Fitting a minibinder to a SnoaL-like domain

How can a small helical protein cover a patch of leucines and phenylalanines while also accommodating the glutamates, histidines and exposed backbone around it? Oily groups favor burial, whereas polar groups pay a price for losing water unless they find new partners. This is the problem posed by our target, a SnoaL-like domain-containing protein from Actinomycetes.

Target sequence: MTTLEQRLQRLEDLEAIRALDAKYCRVLDDGEWAALVDLFTSDGEFIGLSRARGHEELLAFFSGLAEGGLTAFWHHVTNLEIDLDGDTASVRSFLWQPCVLHGVPHVAAGRYRDTVTRAGGRWRYRTKQVLFHYFAPLSEGWGDGVFTLDAARATHPRHQ

Starting binder, 84 residues: SREFRRRLIAEALESAAEILEKARREGAFPPGESIEDLLRKIEKVKESGDPEEYRKIYEELFELFKDNPEYARQLRYAAAQQLA

Here is the predicted structure of the unmutated complex.
Amino acid sequence: MTTLEQRLQRLEDLEAIRALDAKYCRVLDDGEWAALVDLFTSDGEFIGLSRARGHEELLAFFSGLAEGGLTAFWHHVTNLEIDLDGDTASVRSFLWQPCVLHGVPHVAAGRYRDTVTRAGGRWRYRTKQVLFHYFAPLSEGWGDGVFTLDAARATHPRHQ
Amino acid sequence: SREFRRRLIAEALESAAEILEKARREGAFPPGESIEDLLRKIEKVKESGDPEEYRKIYEELFELFKDNPEYARQLRYAAAQQLA
């Protein structure tokens, strides 16, 4: 049996974690790099096709996206599943990301697999991992209704 | 931080070089252009880490393969290393 206070703390933590993901998307899409990096623990790590650990590398990675040709993007994160355990949690979610790469509109679809921790009253990412399943120019679409996969870089979870 | 950014640029340019070599092996490299000149430019920018030169190389490659959708797609996937 849990106390009323414990149940309330759990709900507040779940809401705060949802708010963390919403803020991640907003500050990332708006290019607020210092605010974005502050959402990570001091040893926090982003794990995608590239890997960055700690605030110095995270700042360099995110602030360099436009120089790498990714000049606009809109992160839509949905279907959050939060497994809360005290002051840590695992978070799974889906990503739908229209973007502009080297001047061409694209769509990316994938998943996040994150770990988060609460310290000093704030939830932060310890790890944020993205797994891309789809990435193609908007003009190409699905062609004959088939997702295009790069076997070297992406996998469908049900087949792995 | 500058060393980290240089490393990211070098990794993306290595991917581009691999795609160029594949295109040459498969007879897909455009005939009026020197692959050796492009590879040399890639190596120079890998050493310097200059982000503007990095962007110019990818823009040049996208223009070079604009009529080859398969290689254009491969180049976009290599540039996807920048996705967050």
């Amino acid at each position: 049996m849990t106390t009323l206070e414990q149940r309330l703390q759990r709900l507040e933590d779940l809401e705060a974690i949802r708010a963390l993901d919403a803020k991640y998307c907003r500050v990332l899409d708006d290019g607020e790099w210092a605010a974005l990096v502050d959402l990570f623990t001091s040893d926090g790590e982003f794990i995608g096709l590239s890997r960055a650990r700690g605030h110095e590398e995270l700042l360099a990675f995110f602030s360099g996206l436009a120089e790498g040709g990714l000049t606009a993007f809109w992160h839509h994160v949905t279907n959050l599943e939060i497994d809360l355990d005290g002051d840590t949690a695992s978070v799974r979610s889906f990503l739908w990301q229209p973007c502009v790469l080297h001047g061409v509109p694209h769509v990316a679809a994938g998943r996040y697999r994150d770990t988060v921790t609460r310290a000093g009253g704030r939830w932060r990412y310890r790890t944020k991992q993205v797994l891309f399943h789809y990435f193609a120019p908007l003009s190409e679409g699905w062609g004959d209704g088939v997702f295009t996969l790069d076997a070297a870089r992406a996998t469908h979870p049900r087949h792995q | 931080s500058r060393e980290f950014r240089r490393r990211l640029i070098a990794e993306a340019l290595e991917s581009a070089a691999e795609i160029l070599e594949k295109a040459r092996r498969e007879g897909a490299f455009p005939p009026g252009e020197s692959i050796e000149d492009l590879l040399r430019k890639i190596e120079k920018v890998k050493e310097s880490g200059d982000p503007e030169e990095y962007r110019k190389i990818y823009e040049e490659l996208f223009e070079l393969f604009k009529d080859n959708p398969e290689y254009a797609r491969q180049l976009r996937y290599a540039a996807a290393q920048q996705l967050a």

All structures and binding changes here are computed, and none is measured in the lab. Each step mutates the baseline, meaning the best design so far, and is judged against it.

Step 1. What does Arg76Phe+Ala84Pro do to affinity for the target?

Prediction: It raises it. In binder helix 4, Arg76 lies against target His106 and Pro137 and forms a salt bridge with Glu140. Phe76 gives up the bridge but adds target Leu101 and Val104. At the binder's tip, Pro84 loses alanine's backbone hydrogen bond to target Tyr24, keeps Leu28 and Phe62, and gains Leu65 and Leu70. Both mutations trade a polar bond for nonpolar contact, which plausibly explains the gain, though neither is tested alone. Both enter the baseline.

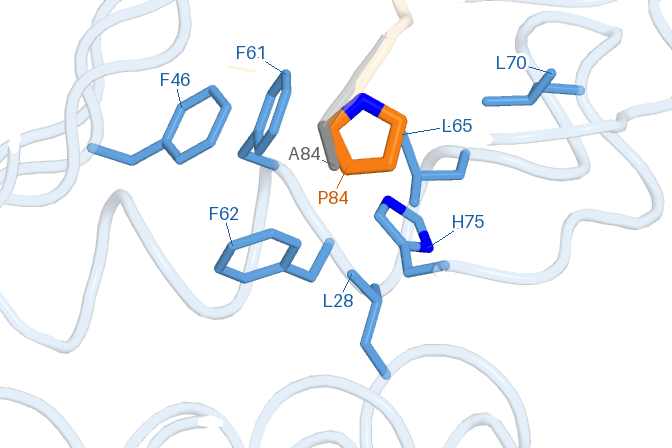
Ala84Pro near target Leu28, Phe62, Leu65 and Leu70, with the old side chain gray, the new one orange and target residues blue. Dashes in these pictures mark polar contacts in a single prediction; the text goes by what most predictions agree on, which may be fewer bonds.

Step 2. Is Phe4Lys+Leu8Tyr a neutral change for binding?

Prediction: No, it is very detrimental. In helix 1 of the baseline, Phe4 rests on target Ala52, Glu57, Ala60 and Phe61, and Leu8 also meets Phe61. The variant cannot be placed reliably, so its contacts are unknown. Charge and extra bulk may both suit this patch poorly. The baseline stands.

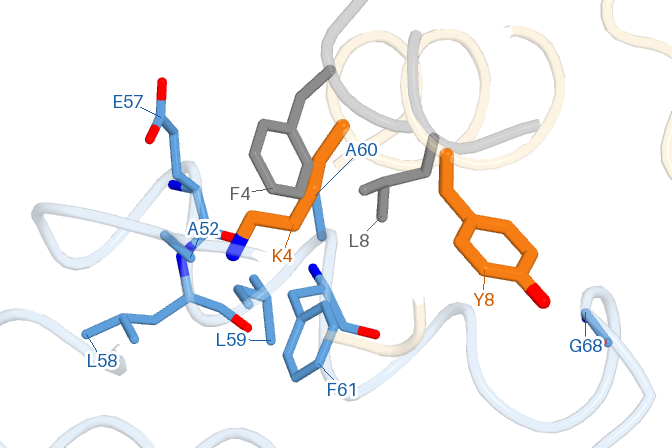
Phe4Lys+Leu8Tyr overlaid on the baseline pose, near target Ala52, Glu57, Ala60 and Phe61.

Step 3. What is Arg5Asp likely to do to binding?

Prediction: Likely diminish it greatly. Arg5 in helix 1 forms a salt bridge with target Glu67, and with aspartate no dependable binding arrangement emerges. Reversing the charge probably turns attraction into repulsion. Arg5 stays.

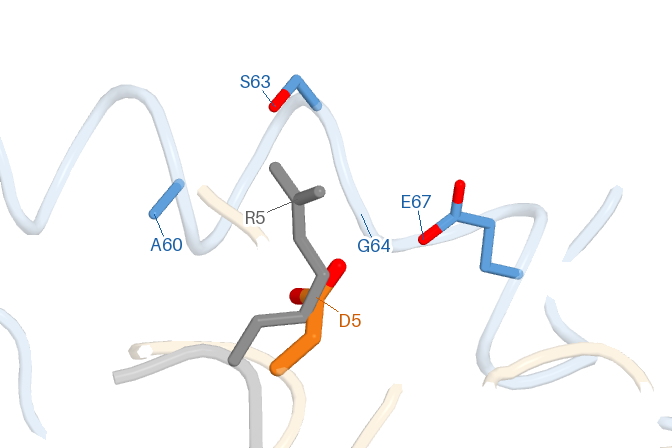
Arg5Asp overlaid on the baseline pose, near target Ser63, Gly64 and Glu67.

Step 4. What is the consequence of Leu8Ile for target engagement?

Prediction: Probably little change. Leu8 sits against target Phe61, whereas Ile8 only grazes Ser50. The leucine's contact therefore seems dispensable, at least when a similar aliphatic residue replaces it. The baseline keeps Leu8.

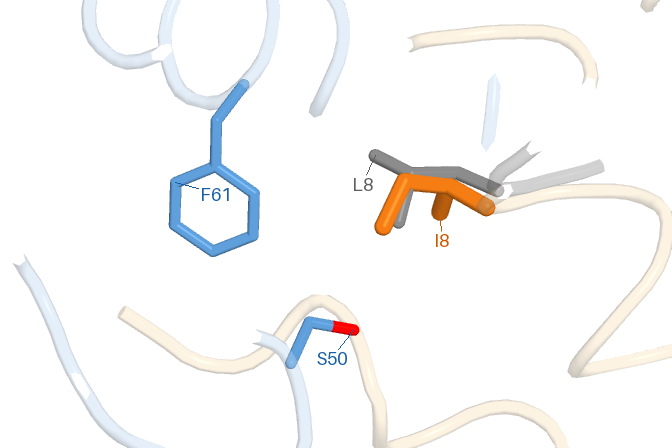
Leu8Ile with target Ser50 and Phe61.

Step 5. Should Tyr58Met+Ala72Arg be considered a gain-of-binding variant?

Prediction: Yes, it gains binding. Met58 in helix 3 leans on target His102, as the tyrosine does. In helix 4, Ala72 has no lasting contact, while Arg72 brushes target Val104 and Glu140. A more flexible fit at the histidine or attraction to the glutamate could help, but the two cannot be separated here. Both mutations are carried forward.

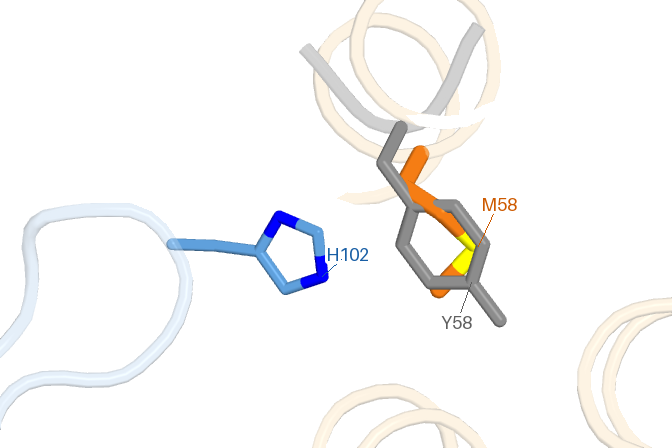
Tyr58Met beside target His102.

Step 6. What does Ala79Arg+Pro84Trp do to affinity?

Prediction: It lowers it sharply. Binder Ala79 touches target Leu101, and Pro84 nestles among target Leu28, Phe62, Leu65 and Leu70. The variant has no trustworthy placement. Both replacements are much larger, so crowding is a reasonable guess, and arginine also brings charge to a nonpolar contact. Neither is kept.

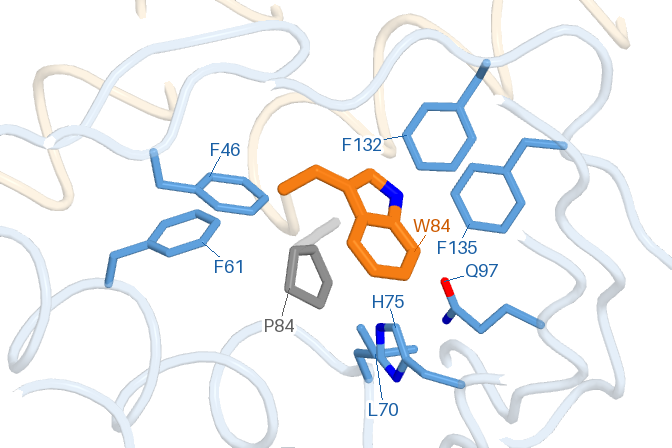
Pro84Trp with target Phe46, Phe61, Leu70, His75 and Phe132.

Step 7. Is Ala80Tyr+Leu83Tyr neutral as far as binding goes?

Prediction: No, it is strongly detrimental. Binder Ala80 lies against target Phe135, and Leu83 against target Leu70, Phe132 and Phe135. With the tyrosines, the complex is too uncertain to read. Their rings may not fit, or their hydroxyls may be buried without partners. The baseline is unchanged.

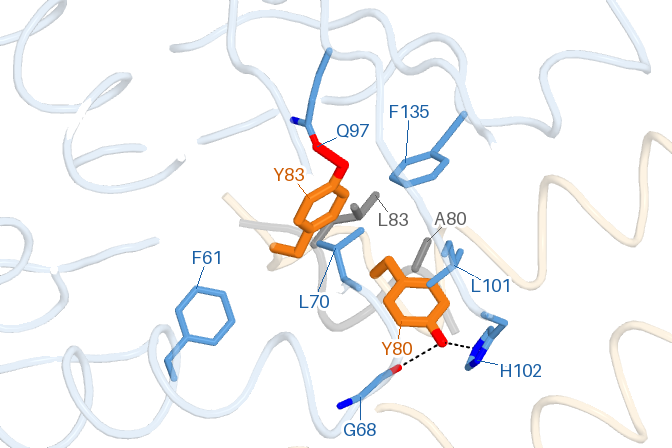
Ala80Tyr+Leu83Tyr with target Leu70, Gln97, Leu101 and Phe135.

Step 8. How is Phe62Arg+Leu83Lys likely to affect binding?

Prediction: Likely weaken it severely. The binder's Phe62, in helix 3, contacts target His102, while Leu83 occupies the oily patch just described. No convincing bound position is found for the variant. Burying lysine's charge there would be costly, though the arginine may share the blame. Both mutations are dropped.

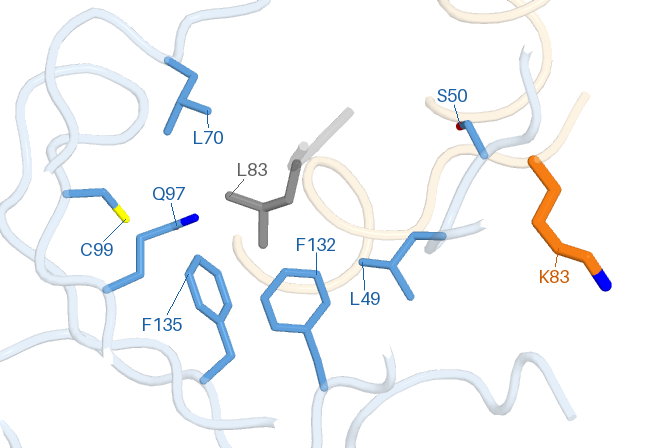
Leu83Lys overlaid on the baseline pose, near target Leu70, Phe132 and Phe135.

Step 9. What does Phe76Gln mean for target engagement?

Prediction: Probably much weaker engagement. Gln76 retains target His106 and Pro137 and reaches Phe135, but leaves Leu101 and Val104. Elsewhere, binder Tyr54 loses its hydrogen bond and packing with target His102, and binder Arg55 its hydrogen bond to the backbone of target Glu67. New contacts, from binder Glu59 to target His102 and binder Pro84 to target Phe73 and His75, apparently do not compensate. The damage may reflect a shift across the interface. Phe76 stays.

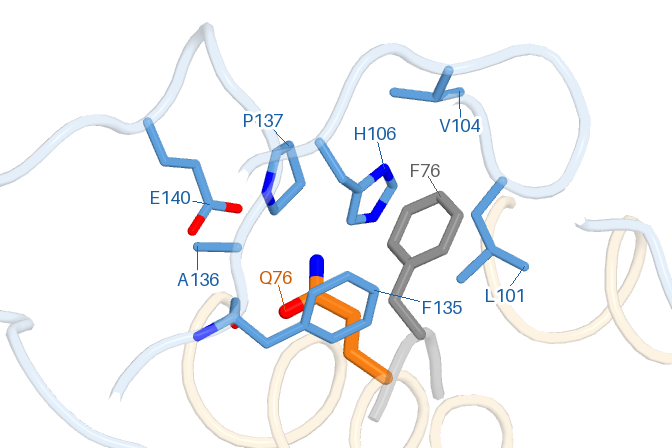
Phe76Gln with target Leu101, Val104, His106, Phe135 and Pro137.

Step 10. Does Phe4His+Tyr77Ile count as a gain-of-binding variant?

Prediction: No, it loses a great deal of binding. His4 keeps only target Phe61 from phenylalanine's broad footprint, and Ile77 in helix 4 lacks tyrosine's contact with target Phe135. Either loss of packing could be responsible. The baseline stands.

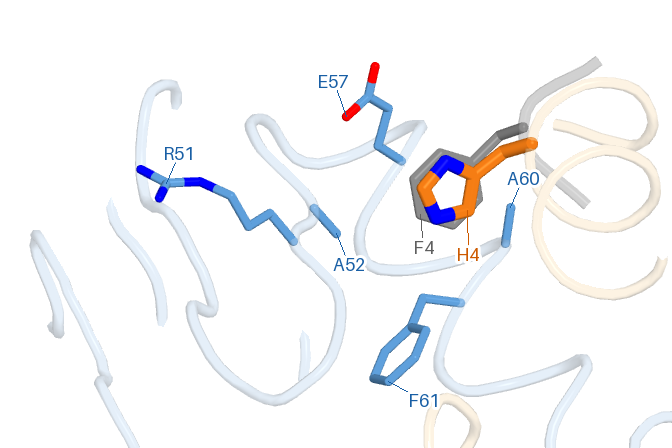
Phe4His with target Arg51, Ala52, Glu57, Ala60 and Phe61.

Step 11. What does Gln81Asn do to affinity?

Prediction: It raises it. Both residues, late in helix 4, make a backbone hydrogen bond with target Ser50, so the contacts do not explain why the shorter amide does better. Asn81 joins the baseline.

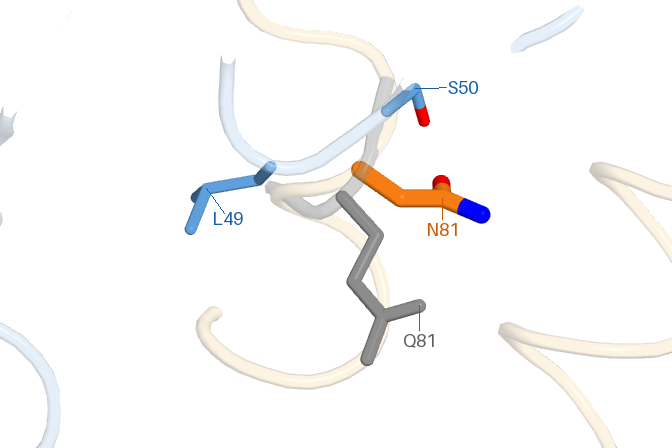
Gln81Asn beside target Leu49 and Ser50.

Step 12. Is Phe76Ser+Tyr77Lys a neutral change for binding?

Prediction: Yes, roughly neutral. Ser76 replaces the ring's packing with a hydrogen bond to target His106 and contact with Phe135. Lys77 leaves target Phe135 and only skims Thr148 and Leu149. Binder Arg55, Glu59 and Phe62 gain contacts with target Gly69, His102 and Val104, respectively. These gains may offset the losses, and neither aromatic ring appears indispensable. The baseline keeps Phe76 and Tyr77.

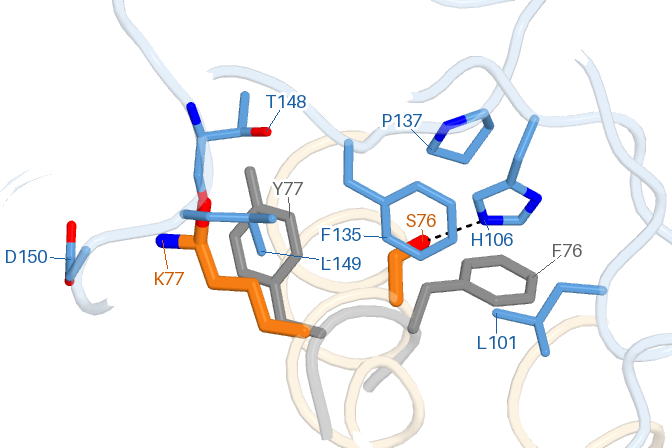
Phe76Ser+Tyr77Lys with target His106, Phe135, Thr148 and Leu149.

Step 13. What is Phe62Asn likely to do to binding?

Prediction: Likely diminish it. Binder Phe62 reaches target His102, but Asn62 holds no consistent contact, perhaps because it is too short and polar. Binder Arg55 picks up target Gly69, while binder Phe4 loses target Arg51. The mutation is set aside.

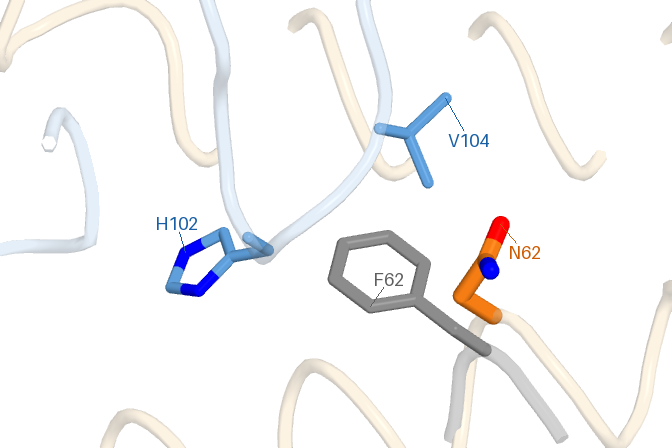
Phe62Asn with target His102 and Val104.

Step 14. What follows from Pro51Asn for target engagement?

Prediction: Probably weaker engagement. Pro51 in helix 3 rests on target Glu67. Asn51 keeps that contact and adds a hydrogen bond, yet binder Tyr54 lets go of target His102, and binder Arg55 loses its bond to the Glu67 backbone. Proline's rigidity may help position this helix. Pro51 stays.

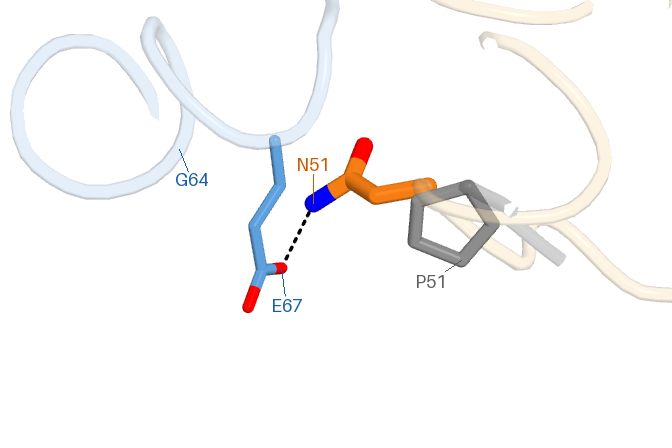
Pro51Asn with target Gly64 and Glu67.

Step 15. Should Ala79Met be considered a gain-of-binding variant?

Prediction: No, it loses binding heavily. Ala79 fits against target Leu101, whereas Met79 merely grazes His102. The links from binder Tyr54 to target His102 and from binder Arg55 to the target Glu67 backbone vanish again. Since methionine is also nonpolar, size is the likely problem, consistent with step 6. Ala79 stays.

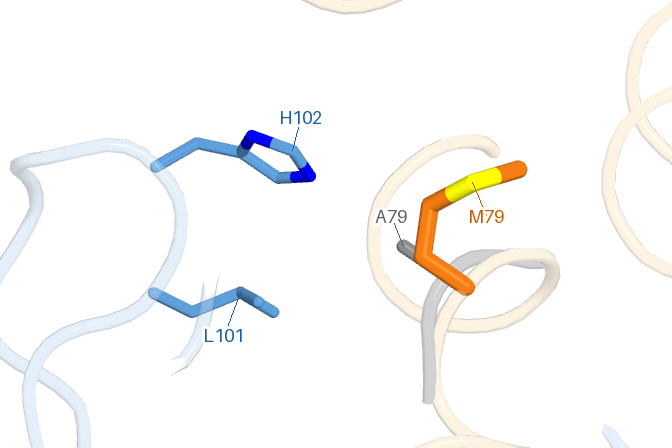
Ala79Met with target Leu101 and His102.

The best design carries Tyr58Met+Ala72Arg+Arg76Phe+Gln81Asn+Ala84Pro. It is predicted to bind far better than the starting design, and its interface is modelled with confidence.

Final sequence: SREFRRRLIAEALESAAEILEKARREGAFPPGESIEDLLRKIEKVKESGDPEEYRKIMEELFELFKDNPEYRRQLFYAAANQLP

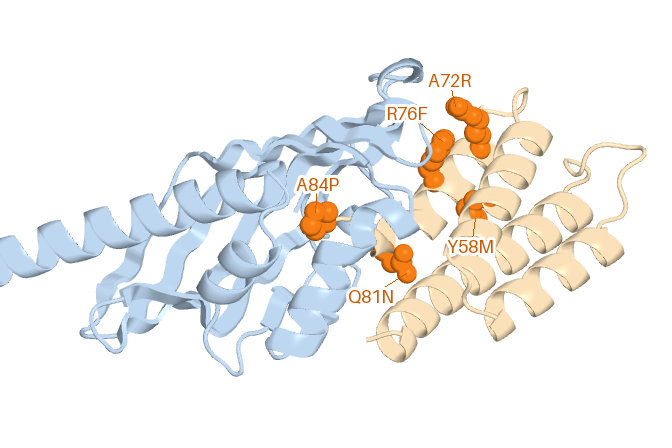
The final complex, with the target pale blue, the binder pale orange and side chains that differ from the start as orange spheres.

What does this target want from a binder? The predictions favor closely fitted nonpolar residues in helix 4 and the tail: small Ala79 and Ala80 against target Leu101 and Phe135, Leu83 on target Leu70, Phe132 and Phe135, and compact Pro84 among target Leu28, Phe62, Leu65 and Leu70. Asparagine is preferred to glutamine at binder position 81. Phenylalanine serves well at 76, where glutamine fares badly but serine is tolerated alongside Lys77.

In helix 1, the favored design places aromatic Phe4 on the patch around target Phe61 and positive Arg5 near target Gly64 and Glu67, while position 8 accepts leucine or isoleucine. In helix 3, it sets Pro51 and Arg55 against target Glu67, and Tyr54, Met58 and Phe62 around target His102.

The predictions argue against negative charge at binder position 5, bulk at 79, and asparagine at 51 or 62. Paired mutations also warn, less specifically, against polar replacements at 4, large rings at 80, 83 and 84, and charge at 83. Judge each mutation across the whole interface, since a new local contact can accompany weaker predicted binding when the hydrogen bonds from binder Tyr54 and Arg55 are lost.